Engineer: The target is a biotin/lipoyl-binding carrier protein from Micrococcaceae: MAETIAADMGANVWKILVAPGDKVEEDDVFMILEAMKMEIPVTAEDSGTVLSIDVAEGDVVAPGQALIQFESE

The starting nanobody, numbered sequentially, is: QVQLVESGGGLVQAGGSLRLSCAASGYTDSILAMGWFRQAPGKEREGVAAMFIESGKLLYADSVKGRFTISRDKGKNTVYLQMDSLKPEDTATYYCAAESLDEGDFFDMQWGQGTQVTVSS

Analyst: All structures and binding outcomes here are computed, not measured.

Engineer: Nanobody Lys57, in CDR2, forms a salt bridge with target Asp8 and touches Met9. What does Lys57Arg do?

Analyst: Predicted affinity is essentially unchanged, so the starting design remains the current lead. Arginine keeps the positive charge and salt bridge but loses the Met9 contact.

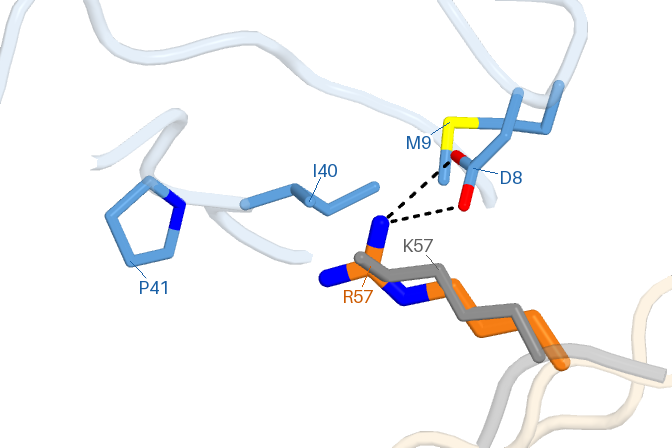
Lys57Arg near target Asp8 and Met9, with the old side chain gray, the new orange and the target blue. In every panel, a dashed line is a polar contact in that particular model; the text counts only contacts that most of the models share.

Engineer: In CDR3, Glu99 contacts target Met36 and hydrogen-bonds to its backbone, while Phe107 covers target Gly10, Ala11 and Val60. What about Glu99Arg with Phe107Ile?

Analyst: The pair is predicted to destabilize the complex, and no reliable pose emerges. Reversing the charge may break the hydrogen bond, though either mutation could be responsible.

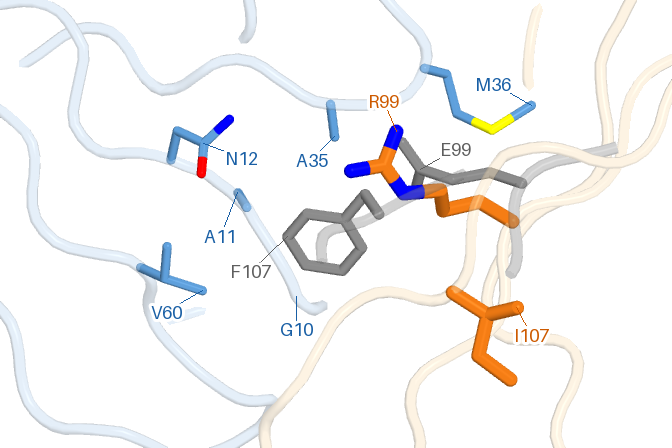
Glu99Arg and Phe107Ile near target Gly10, Ala11, Met36 and Val60.

Engineer: CDR2's Phe52 rests against target Met9, Ala35, Met36 and Ile40. How does Phe52Asn fare?

Analyst: It underperforms in silico, leaving the pose uncertain. A small polar amide is probably a poor match for this hydrophobic patch.

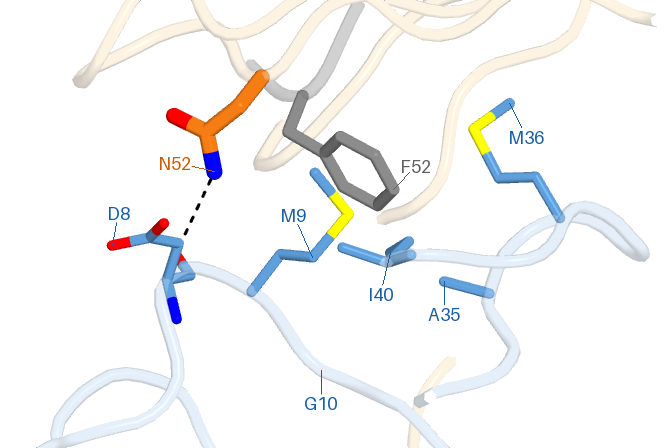
Phe52Asn near target Met9, Ala35, Met36 and Ile40.

Engineer: And Phe52Tyr, keeping a ring against that patch?

Analyst: That is also expected to reduce affinity, with no dependable pose. The added hydroxyl may lack room or a polar partner.

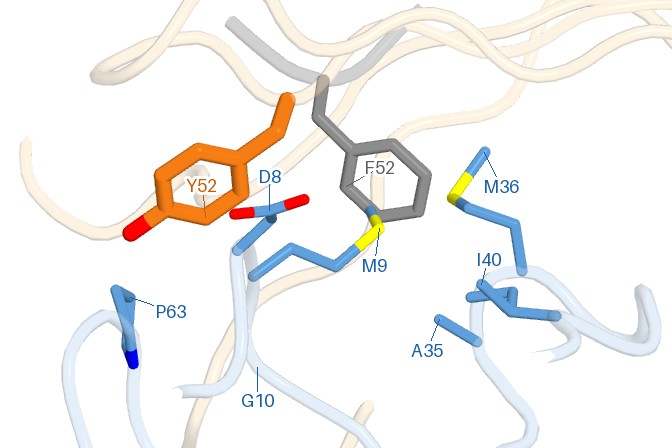
Phe52Tyr near target Met9, Ala35, Met36 and Ile40.

Engineer: What about Met34Thr, at a CDR1 position grazing target Met36, plus Glu99Leu at the hydrogen-bonding position?

Analyst: This design underperforms in silico and has no clear pose. Leucine's side chain cannot hydrogen-bond, which may matter, but the effects aren't separated.

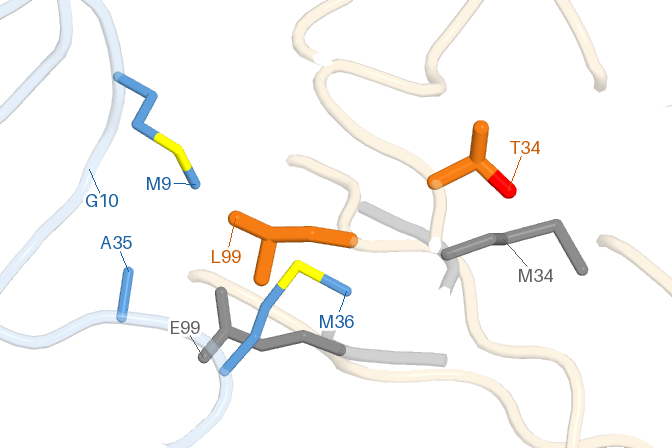
Met34Thr and Glu99Leu near target Ala35 and Met36.

Engineer: Suppose Lys57Arg, by target Asp8, joins Glu99Gly and Met109Glu, two CDR3 positions touching target Met36?

Analyst: Together they are predicted to destabilize the complex, and the pose is unresolved. Lys57Arg alone is neutral, so suspicion falls on removing the glutamate or putting charge beside Met36.

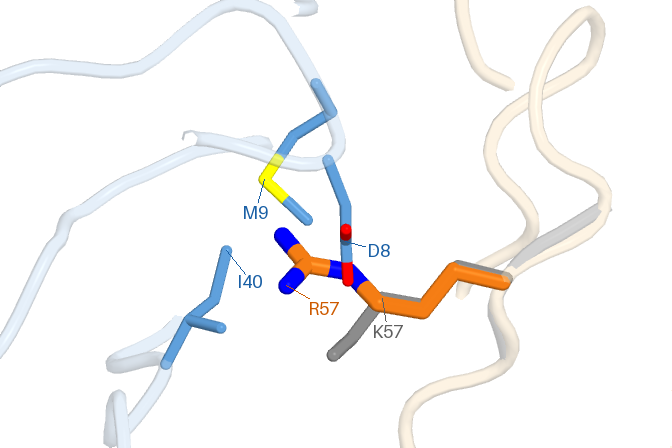
Lys57Arg near target Asp8 and Met9, laid onto the earlier pose.

Engineer: CDR1's Ala33 touches target Met36, and CDR2's Leu59 lies against target Met38 and Ile40. What comes of Ala33Val with Leu59Ile?

Analyst: They are expected to reduce affinity, and the placement is unreliable. Both add branching near the backbone, which may crowd the methionines.

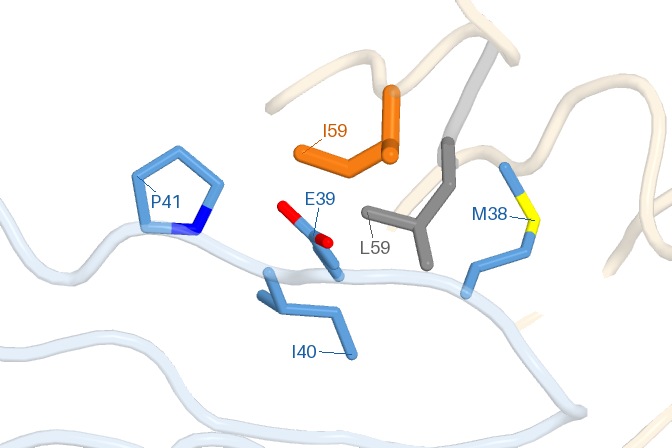
Leu59Ile near target Met38 and Ile40.

Engineer: Met34 skims target Met36, and CDR2's Ala50 sits against it. How about Met34Val with Ala50Met?

Analyst: The design roughly ties in silico, so the current lead stays. The pose shifts: Val34 has no steady contact, while Met50 reaches target Met9, Met36 and Met38. Gains elsewhere, including nanobody Leu32 on target Pro63, seem offset by losses such as framework Phe37 on target Lys37.

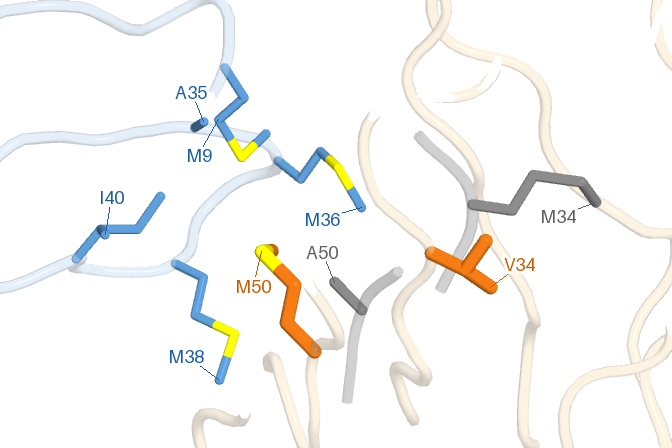
Met34Val and Ala50Met near target Met9, Met36 and Met38.

Engineer: Gly35, in CDR1, only brushes target Met36. What does Gly35Glu do?

Analyst: It is predicted to destabilize the complex, with no convincing pose. A side chain here may take space that Met36 needs.

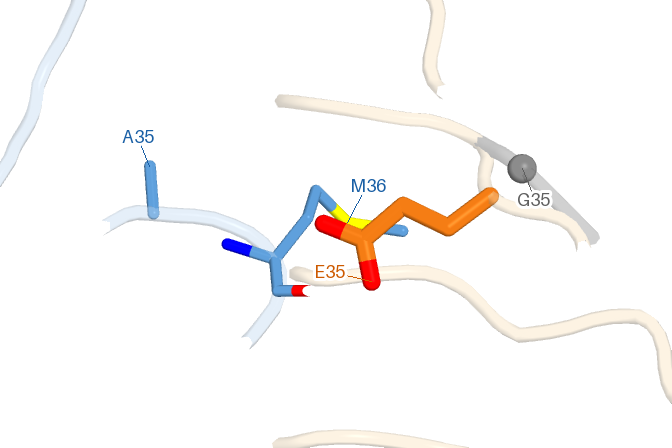
Gly35Glu near target Ala35 and Met36, laid onto the earlier pose.

Engineer: Leu32, also in CDR1, has no steady target contact. And Leu32Asn?

Analyst: It outperforms in silico and becomes the current lead. Asn32 sits against target Gly10 and hydrogen-bonds to its backbone, although nanobody Phe52 loses its Met36 contact. Glycine leaves the backbone accessible, which likely suits a short amide.

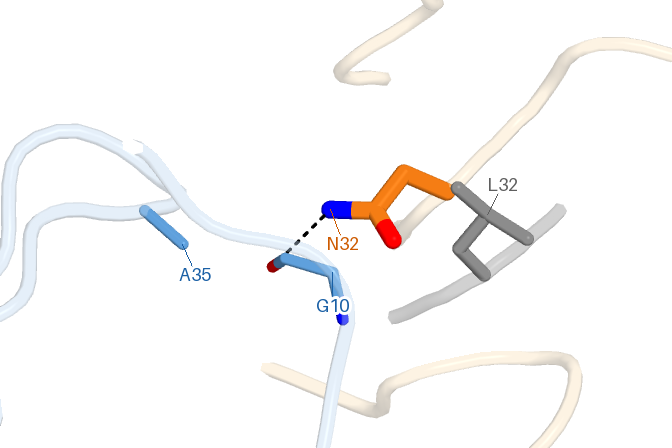
Leu32Asn near target Gly10 and Ala35.

Engineer: With Asn32 in place, what about Gly35Val, at the edge of target Met36?

Analyst: It is expected to reduce affinity sharply, and no trustworthy pose remains. Charged and hydrophobic replacements both lose, suggesting a need for glycine's small size or flexibility.

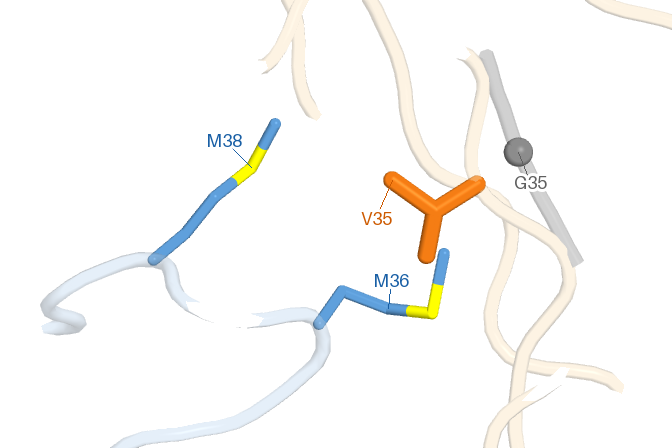
Gly35Val near target Met36 and Met38, laid onto the earlier pose.

Engineer: Take Ala33Val, against target Met36, with Phe106Lys, at a CDR3 position grazing target Val60.

Analyst: The combination underperforms in silico, without a settled pose. Both designs containing Val33 lose, which hints at crowding, but neither isolates it.

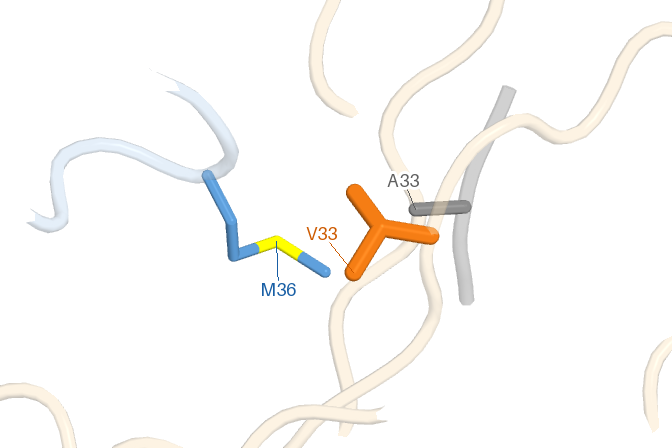
Ala33Val beside target Met36.

Engineer: What about Met34Tyr, Phe52Val and Leu59Met? The old residues respectively graze target Met36, cover Met9, Ala35 and Ile40, and touch Met38 and Ile40.

Analyst: The trio is predicted to destabilize the complex, and its pose is doubtful. Valine may underfill the ring's space, though the other mutations could contribute.

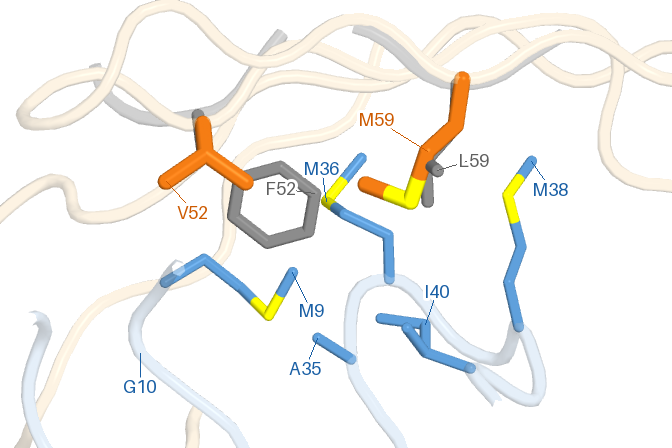
Phe52Val and Leu59Met near target Met9, Met38 and Ile40, laid onto the earlier pose.

Engineer: Asn32 bonds to target Gly10, Phe52 covers the hydrophobic patch, and CDR3's Asp105 brushes target Val60. How do Asn32Ser, Phe52Leu and Asp105Thr fare?

Analyst: They underperform in silico, with the placement unclear. Serine may be too short for the hydrogen bond, and leucine may fit less well than a flat ring.

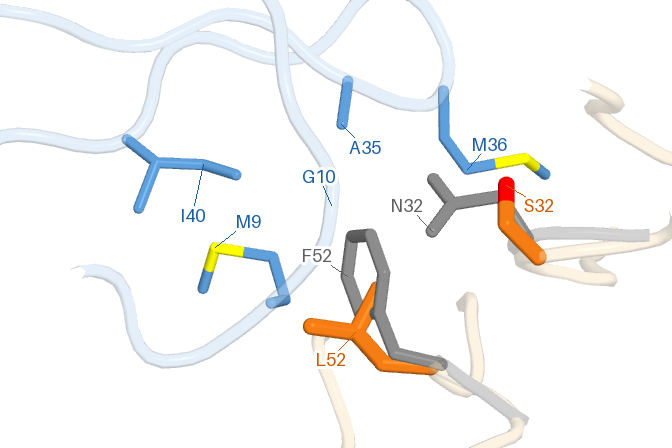
Asn32Ser and Phe52Leu near target Gly10, Met9 and Ile40, laid onto the earlier pose.

Engineer: And Phe52Leu on that patch with Ser55Asp, where the CDR2 serine hydrogen-bonds to target Asp8's backbone?

Analyst: A large drop in affinity is expected, and no firm pose appears. Beyond losing the ring, the design puts negative charge near Asp8, probably causing repulsion.

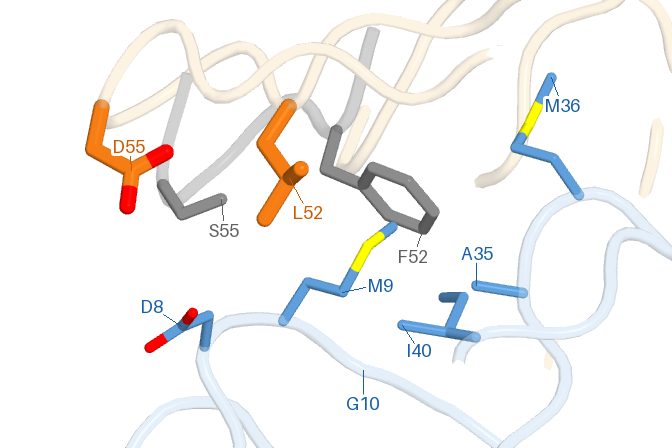
Phe52Leu and Ser55Asp near target Asp8, Met9 and Ile40.

Engineer: CDR2's Glu54 scarcely reaches target Pro63, and Lys57 contacts target Asp8 and Met9. What about Glu54Phe with Lys57Arg?

Analyst: This pair is predicted to stabilize the complex, and both carry into the current lead. Phe54 rests on Pro63, and Arg57 keeps both contacts. Nanobody Ala50, Phe52 and Ser55 gain packing against target Met38, Met36 and Asp8, respectively. Since Lys57Arg alone is neutral in the starting design, the ring on proline is the likelier contributor.

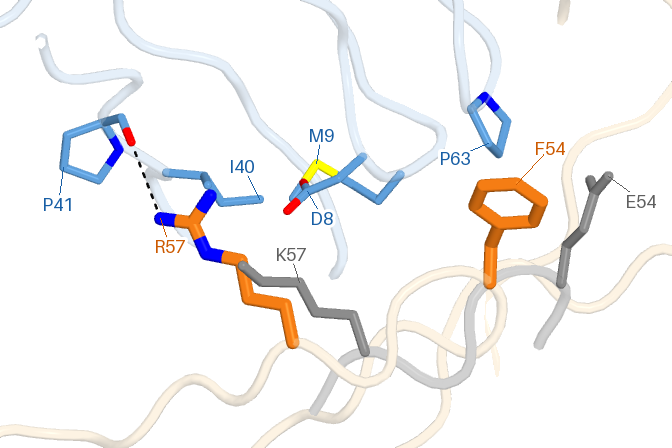
Glu54Phe and Lys57Arg near target Pro63, Asp8 and Met9.

Engineer: In the current lead, neither CDR2's Ile53 nor CDR3's Phe107 touches the target steadily. What do Ile53Tyr and Phe107Leu do?

Analyst: They are expected to enhance affinity, and both are kept. Tyr53 makes no steady contact, while Leu107 settles against target Gly10 and Ala11. Leucine may fit those small residues better, but its share isn't isolated.

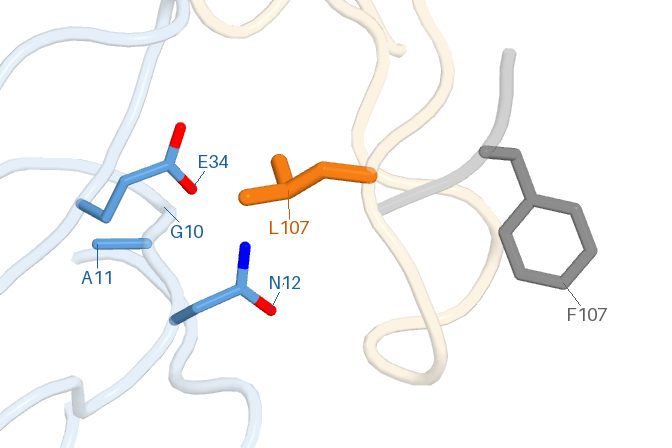
Phe107Leu near target Gly10 and Ala11, with the old binder laid onto the new pose.

Engineer: How about Leu58Ile in CDR2 with Ser100Ile and Asp108Tyr in CDR3? None of the old residues contacts the target steadily.

Analyst: The design outperforms in silico and becomes the current lead. The new residues lack steady contacts too. Nanobody Leu107 gains target Val60, while Met109 loses target Lys37. The contacts don't clearly explain the improvement.

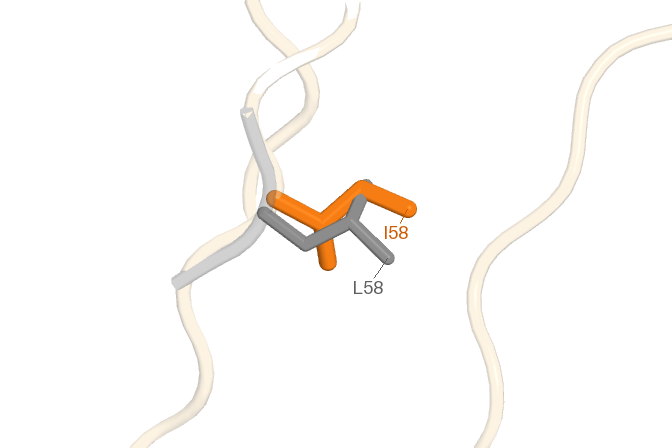
Leu58Ile, with no target residue close enough to be drawn.

Engineer: Which design is best overall?

Analyst: That one, carrying Leu32Asn, Ile53Tyr, Glu54Phe, Lys57Arg, Leu58Ile, Ser100Ile, Phe107Leu and Asp108Tyr. It far outperforms the start in silico, with moderate confidence in its interface. Its sequence is: QVQLVESGGGLVQAGGSLRLSCAASGYTDSINAMGWFRQAPGKEREGVAAMFYFSGRILYADSVKGRFTISRDKGKNTVYLQMDSLKPEDTATYYCAAEILDEGDFLYMQWGQGTQVTVSS

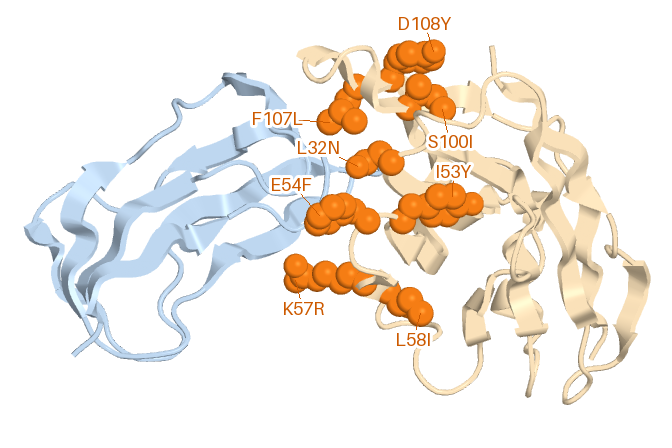
The final complex, with the target pale blue, the binder pale orange and side chains differing from the start as orange spheres.

Engineer: What does this target want from a binder?

Analyst: The predictions favor a mostly hydrophobic cradle for target Met36, formed by nanobody Ala33, Phe37, Ala50, Phe52 and Met109, with Gly35 leaving room. Phe52 also covers target Met9, Ala35 and Ile40. Around that center, they favor nonpolar side chains: Leu59 on target Met38 and Ile40, Phe54 on Pro63, Leu101 on Ala62, Leu107 on Ala11 and Val60, and framework Trp111 on Lys37.

The favored polar contacts are a positive residue at 57 for target Asp8, and hydrogen bonds from nanobody Asn32, Ser55 and Glu99 to the backbones of target Gly10, Asp8 and Met36. Glu99 does sit near the like-charged target Glu34, but every design replacing it underperforms, always alongside other mutations.

The predictions argue most directly against replacing Phe52, even with tyrosine, or adding a side chain at 35. On evidence from combined mutations only, they also disfavor branching at 33 and negative charge at 55, beside target Asp8.